Minibinder variants against a YbaK domain protein

The target is a YbaK/aminoacyl-tRNA synthetase-associated domain-containing protein.

Target sequence: MHNPVFGQLDPLPAIEHPELLAPATFRAVQQYLPEALVAPIDPAVSDTEAMCARYDVPLGISANVVLITGKRSGEVRKVACQVLATHRVDVNHFVKQALDVRKCSFAPMDEAVEASAMAYGGITPVGLPEDWPVWVDGAVADCEWICLGAGVREAKLFMPGADLLTLPTAVRQDGLAHPVPTA

Starting binder sequence: MDELEEAARKVLEQLEKDPDLQGIAEDYRKALEKYEKYKAEGDKKKQENEKSRILSLWRAVPAEMLPKFFLQ

Co-folded model of the target and the binder:
Amino acid sequence: MHNPVFGQLDPLPAIEHPELLAPATFRAVQQYLPEALVAPIDPAVSDTEAMCARYDVPLGISANVVLITGKRSGEVRKVACQVLATHRVDVNHFVKQALDVRKCSFAPMDEAVEASAMAYGGITPVGLPEDWPVWVDGAVADCEWICLGAGVREAKLFMPGADLLTLPTAVRQDGLAHPVPTA
Amino acid sequence: MDELEEAARKVLEQLEKDPDLQGIAEDYRKALEKYEKYKAEGDKKKQENEKSRILSLWRAVPAEMLPKFFLQ
Repeated sequence: MHNPVFGQLDPLPAIEHPELLAPATFRAVQQYLPEALVAPIDPAVSDTEAMCARYDVPLGISANVVLITGKRSGEVRKVACQVLATHRVDVNHFVKQALDVRKCSFAPMDEAVEASAMAYGGITPVGLPEDWPVWVDGAVADCEWICLGAGVREAKLFMPGADLLTLPTAVRQDGLAHPVPTA
Repeated sequence: MDELEEAARKVLEQLEKDPDLQGIAEDYRKALEKYEKYKAEGDKKKQENEKSRILSLWRAVPAEMLPKFFLQ
């Protein structure tokens, strides 16, 4: 049975294919997301817009993680924001207020990559260390299916958007991101 | 200058004009400088890592500042 959201991809049960996932992502799939699917992709098109164009996957169900940090009284606070490619994270209002920091920064991708053994172009909320809370935008959680990173450049995960809320630090955040006007 | 660099410099110019976005602009500037450095050094892996960082930062940049090929 072909699902149109898979486009030209033919996803496989992720729990049967540890070779297509970062090690931490595979462990999280086993523990929290046993029904997740994974599809191999050409790593040269691992960027979301390029992948969607190459494989005919809808951009409107493709999600990315944005890693944000900030400080409050010397305390570093971190969050991984899961948002659709058709949306933009409201950093200066929503994230700043909800994280309770004076200033938001984009980092530490190097830290997340090292701690999770993920590739830069494949970073995913699935398998991030527990000191990275995962905020799932309502638009992501409401998708019947989403496409997201697998922790490597060579594959993508597919799952119901609400399934991300099974991750131990995941919280639904309505208003985290806003849709980009279509013209 | 390649197409990513040209687009990224235009985005940075807009970010630097907005006092509310100075933190974002600073992180973005550093990523672009590293991209250009690694490109000049021929370090393709580090160059690709900084490209990925720039594209991630574009997820939090106001849509009106982004290149048209990113708007759907």

All structures and binding outcomes here are computed predictions, not measurements.

What does D20->L do in a binder loop, where the aspartate only grazes target N92? The variant is predicted to bind more weakly than the starting design, which remains the current lead. It cannot be placed reliably on the target, so its contacts offer no explanation.

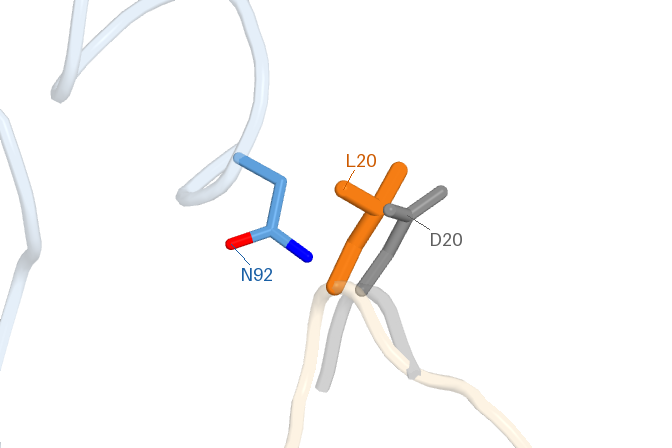
D20->L near target N92, with the variant overlaid on the earlier pose, the old side chain in gray, the new one in orange and the target in blue. In every panel, a dashed line is a polar contact in that particular model; the text follows the consensus of the predictions, so the two can differ.

How does the binder take F70->W, at a loop position in light contact with target E49 and R88? It is predicted to bind about as tightly as before, and the mutation is not kept. Tryptophan only brushes E49, so the larger ring seems to find little extra surface.

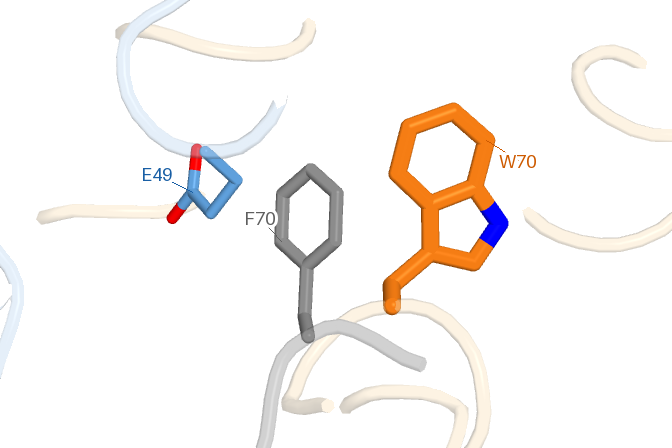
F70->W beside target E49.

In the binder's third helix, L57 rests against target F106, so what follows from L57->M? Tighter binding is predicted, and this variant becomes the current lead. Methionine still meets F106, and binder S56 gains a hydrogen bond to the backbone of target V65. The flexible, unbranched chain may fit the ring in a way that lets the helix settle.

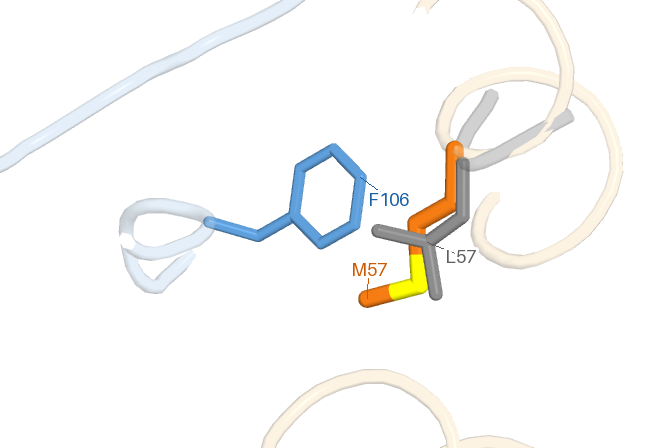
L57->M beside target F106.

Does L66->F matter, where a loop leucine lies against target R88? Predicted binding is essentially unchanged, and the leucine stays. Phenylalanine only skims R88. Binder V61 gains a backbone hydrogen bond to that arginine while binder F70 loses its packing with target E49 and R88, so gains and losses may cancel.

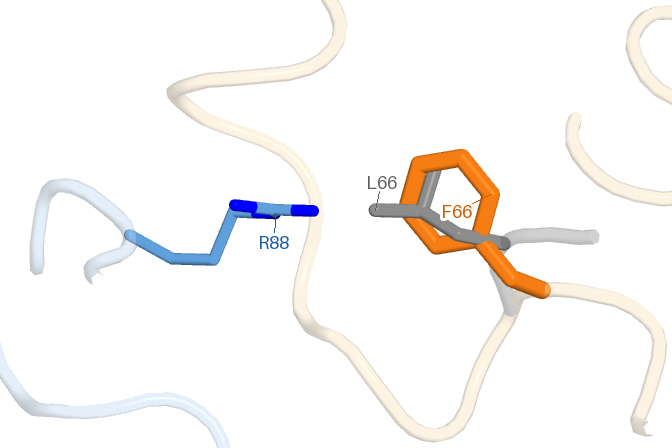
L66->F beside target R88.

What happens with I24->E/L55->K, when I24 in the second helix touches target V91 and F106, and L55 in the third touches target D47? The pair is predicted to bind more weakly and is dropped. K55 adds a salt bridge to D47, but E24 keeps only F106, and binder S56 loses its bond to target V65. Placing a charge on a hydrophobic patch is a plausible cost, though neither mutation is tested alone.

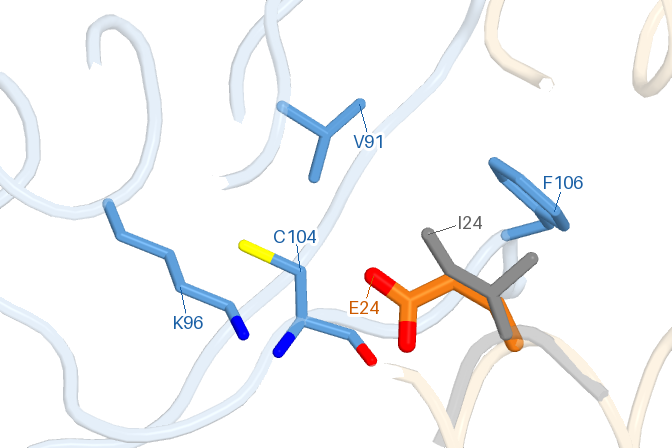
I24->E among target V91, K96, C104 and F106.

And I24->V/L55->A, which shortens the same side chains facing target V91, F106 and D47? This round also gives a variant predicted to bind more weakly than the current lead. Valine reaches F106 but not V91, and alanine makes no steady contact. Lost packing at either position, or both, could be responsible.

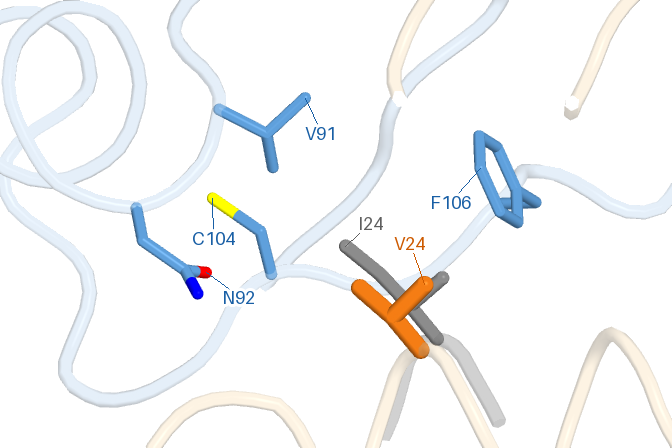
I24->V among target V91, N92, C104 and F106.

Binder N49, in the third helix, leans on target Y120, so how does N49->H fare? The prediction is weaker binding, and asparagine stays. Histidine still touches Y120, but binder S52 no longer does, and binder S56 loses its bond to target V65. The bulkier ring may nudge this face of the helix out of position.

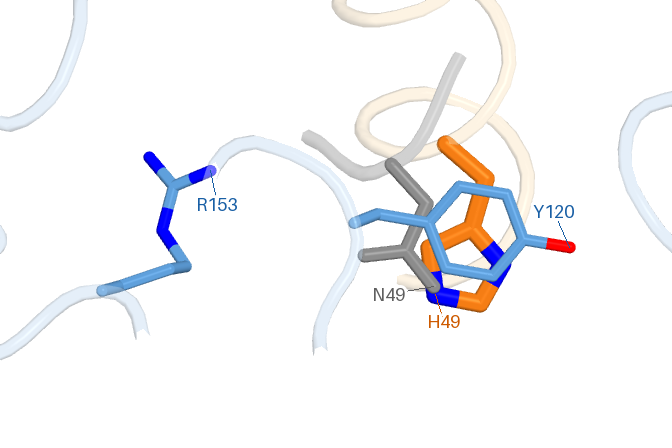
N49->H near target Y120 and R153.

What is the effect of K51->F, at a third-helix lysine that forms a salt bridge with target D47? With phenylalanine, the binder is predicted to bind more weakly, so K51 is retained. The ring finds no lasting partner, and the missing charge pair is the likeliest cost.

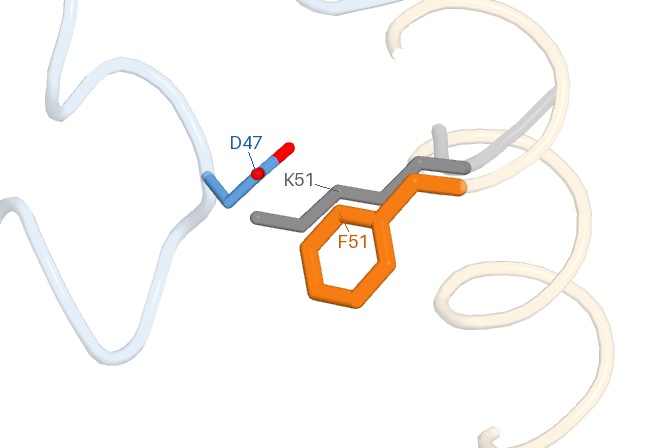
K51->F near target D47.

What comes of E48->R/S56->N in the third helix, where E48 forms a salt bridge with target R153 and S56 hydrogen-bonds to the backbone of target V65? The variant is predicted to bind more tightly, and both mutations enter the current lead. N56 keeps the bond and also reaches target M109, while binder I24 gains a backbone-to-backbone hydrogen bond with target C104. R48 lies against R153 despite their like charges. The longer reach of asparagine may help, but this round cannot divide the credit.

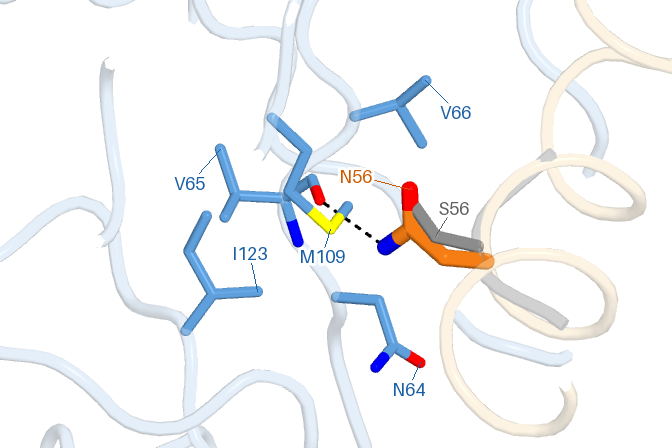
S56->N among target N64, V65, V66, M109 and I123.

With binder N56 now bonded to target V65 and touching M109, what does N56->K do? It yields a binder predicted to bind far more weakly, so asparagine stays. Lysine gives up both contacts and meets target I123 instead. The site appears to suit a short polar group that can bond to the backbone, as both serine and asparagine do.

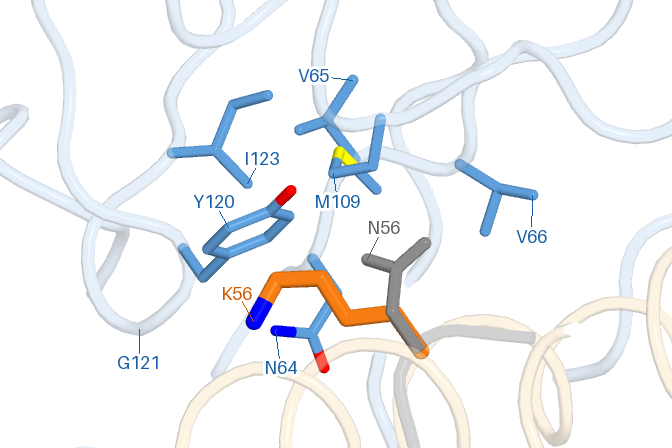
N56->K with nearby target residues, including V65, M109 and I123.

How about A63->V, where a loop alanine sits against target V180? Weaker binding is predicted, and the mutation is set aside. Valine still contacts V180, but binder R59 loses touch with target A85. The branched side chain may crowd the loop and shift its neighbors.

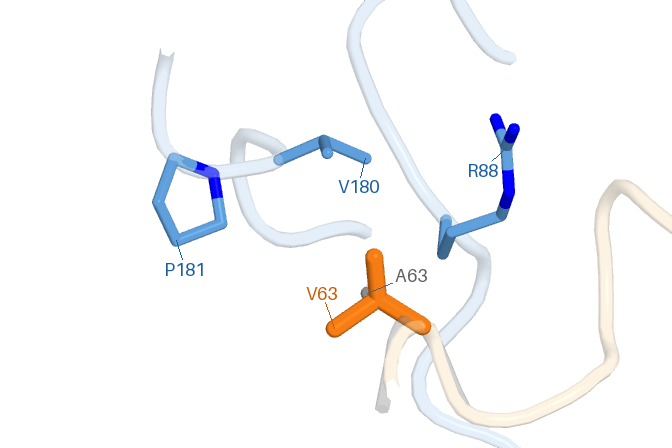
A63->V near target R88, V180 and P181.

What if M57->L restores leucine at the position facing target F106, now that its neighbor has changed? The leucine version is predicted to bind more weakly, so methionine is kept. F106 is still contacted, but binder I24 loses its backbone bond to target C104 and its contact with S105. Methionine is thus favored in two backgrounds, perhaps because its flexibility accommodates the surrounding contacts.

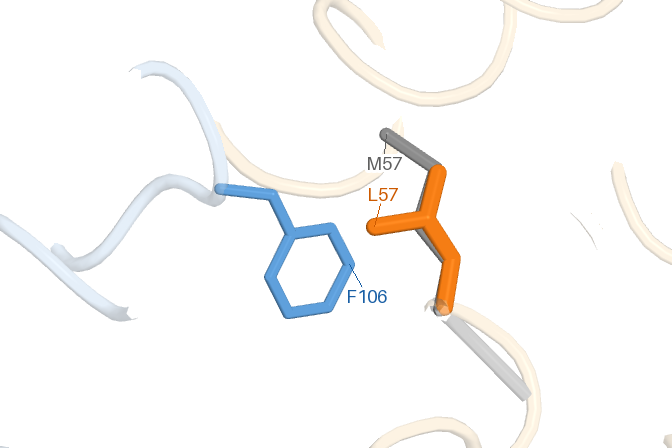
M57->L beside target F106.

In the current lead, binder F70 lies against target E49 and R88, so what does F70->H bring? This variant is predicted to bind much more weakly and is discarded. Histidine holds no steady contact, and the binder adopts a different pose. Since tryptophan is tolerated in an earlier round, the position may need a large, mostly hydrophobic ring.

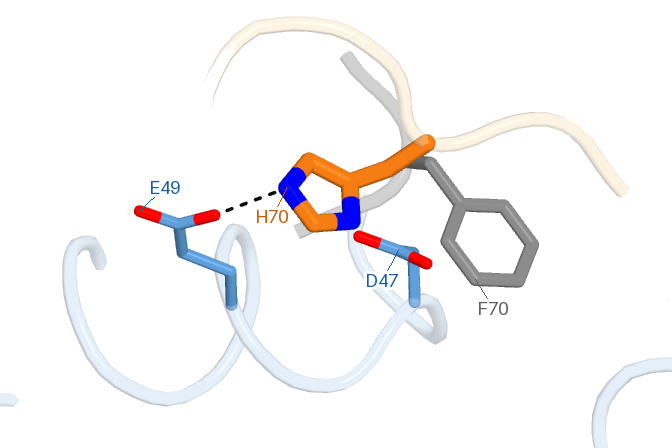
F70->H near target D47 and E49, with the old binder overlaid on the new pose.

Where does S52->H/L55->A lead, given that S52 in the third helix hydrogen-bonds to target D47 and R153 and touches Y120, while L55 rests on D47? Far weaker binding is predicted, and neither mutation is kept. H52 retains D47 and Y120 and reaches target G121, but loses the bond to R153, while A55 again has no stable partner. Histidine may be too large here, although its effect cannot be separated from the loss of leucine.

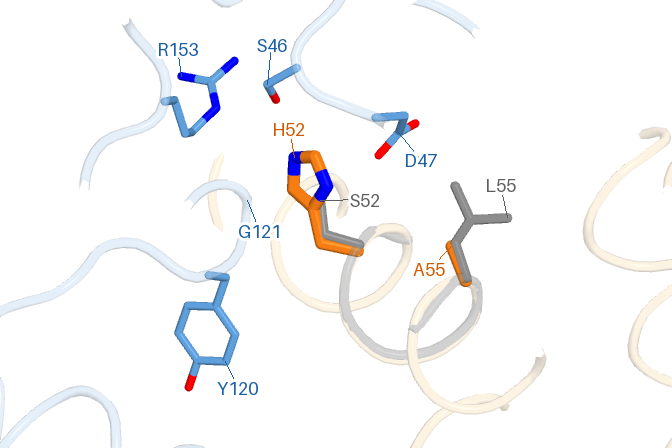
S52->H/L55->A among target S46, D47, Y120, G121 and R153.

What about W58->Q, at a third-helix residue that hydrogen-bonds to target R88 through its own backbone? The binder is predicted to bind far more weakly, and tryptophan stays. The pose changes, leaving glutamine without a steady contact. Glutamine has the same backbone, so that bond alone does not explain the result. The large ring may support the binder's own shape.

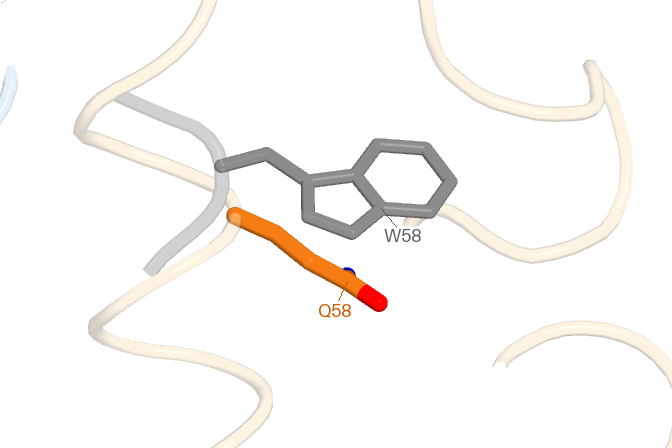
W58->Q, with no target residue close enough to be drawn.

How does L21->H/L66->Y turn out, replacing loop leucines that touch target N92 and R88, respectively? Compared with the current lead, it is predicted to bind more weakly and is not kept. H21 hydrogen-bonds to N92 and Y66 to target E49, but binder I24 loses its bond to target C104, and binder F70 its packing with E49. The new polar contacts apparently do not repay what is disturbed.

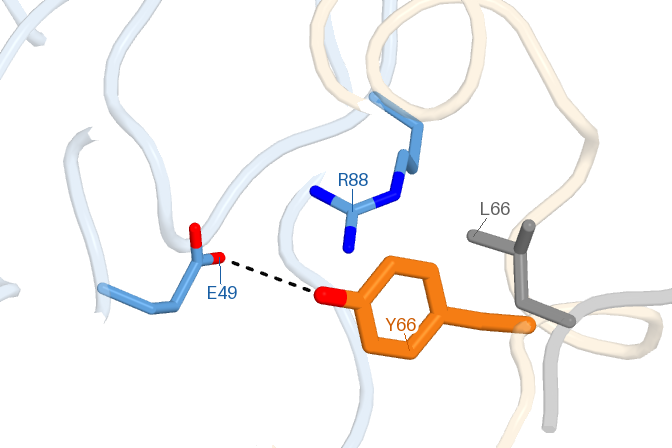
L66->Y near target E49 and R88.

What results from G23->P/L55->E, where G23 in the second helix lightly meets target K103, C104 and S105, and L55 lies against target D47? The prediction is for weaker binding, so the current lead stands. Proline contacts K103, the backbone bond from binder I24 to C104 disappears, and E55 puts a negative charge beside D47. Backbone restriction and charge repulsion could each contribute.

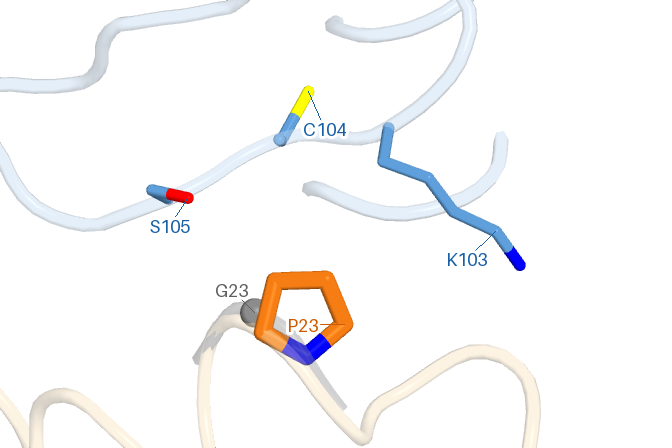
G23->P beside target K103, C104 and S105.

Binder D27, in the second helix, touches target F106 and hydrogen-bonds to its backbone, so what does D27->S change? The serine variant is predicted to bind more tightly and becomes the current lead. Both contacts survive. In addition, binder Y28 reaches F106, the backbone of binder G23 bonds to target S105, and binder R53 bonds to the backbone of target A107 while losing a salt bridge to target D110. A smaller, neutral side chain probably lets the helix sit closer.

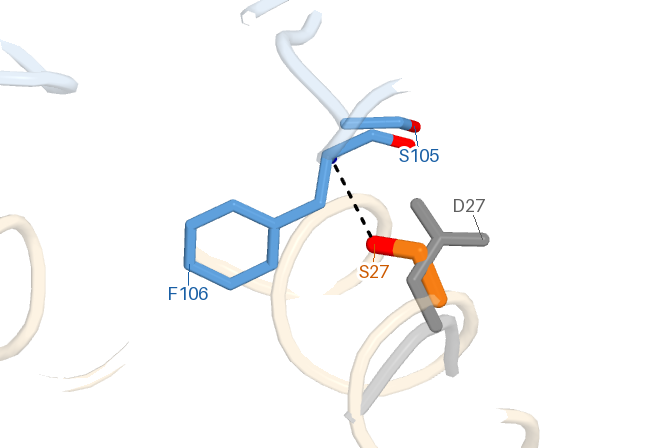
D27->S beside target S105 and F106.

The best design overall carries D27->S/E48->R/S56->N/L57->M. It is predicted to bind far more tightly than the start, and its interface is modelled with confidence.

Final binder sequence: MDELEEAARKVLEQLEKDPDLQGIAESYRKALEKYEKYKAEGDKKKQRNEKSRILNMWRAVPAEMLPKFFLQ

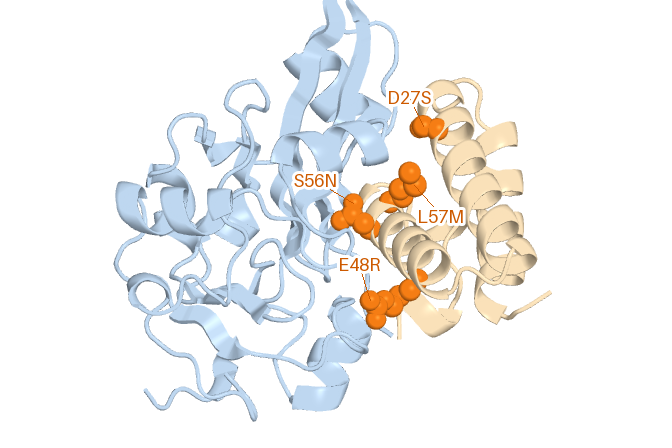
The whole final complex, with the target in pale blue, the binder in pale orange and side chains that differ from the start as orange spheres.

The predictions favor a binder that surrounds target F106 and hydrogen-bonds to exposed target backbone. Binder I24, S27, Y28, M57 and A60 gather around F106, with methionine preferred to leucine at 57 and serine to aspartate at 27. Position 56 suits a short polar side chain that can reach the backbone of target V65. Asparagine there is favored together with arginine at 48, though their separate worth is unknown.

Near target D47, Y120 and R153, the predictions favor keeping binder N49, K51, a small polar S52 and a hydrophobic L55, although the evidence for the last two comes only from paired mutations. Binder R59 forms a salt bridge with target E49 and bonds to target N64 and V89, but is never varied. Around it, the binder does best with tryptophan at 58, a small residue at 63, a hydrophobic one at 66 and a large aromatic ring at 70.

The clearest things to avoid are lysine at binder position 56, glutamine at 58, histidine at 70 and the S52->H/L55->A pair. An added salt bridge or hydrogen bond does not ensure tighter predicted binding, so judge each mutation by what happens to the rest of the interface as well.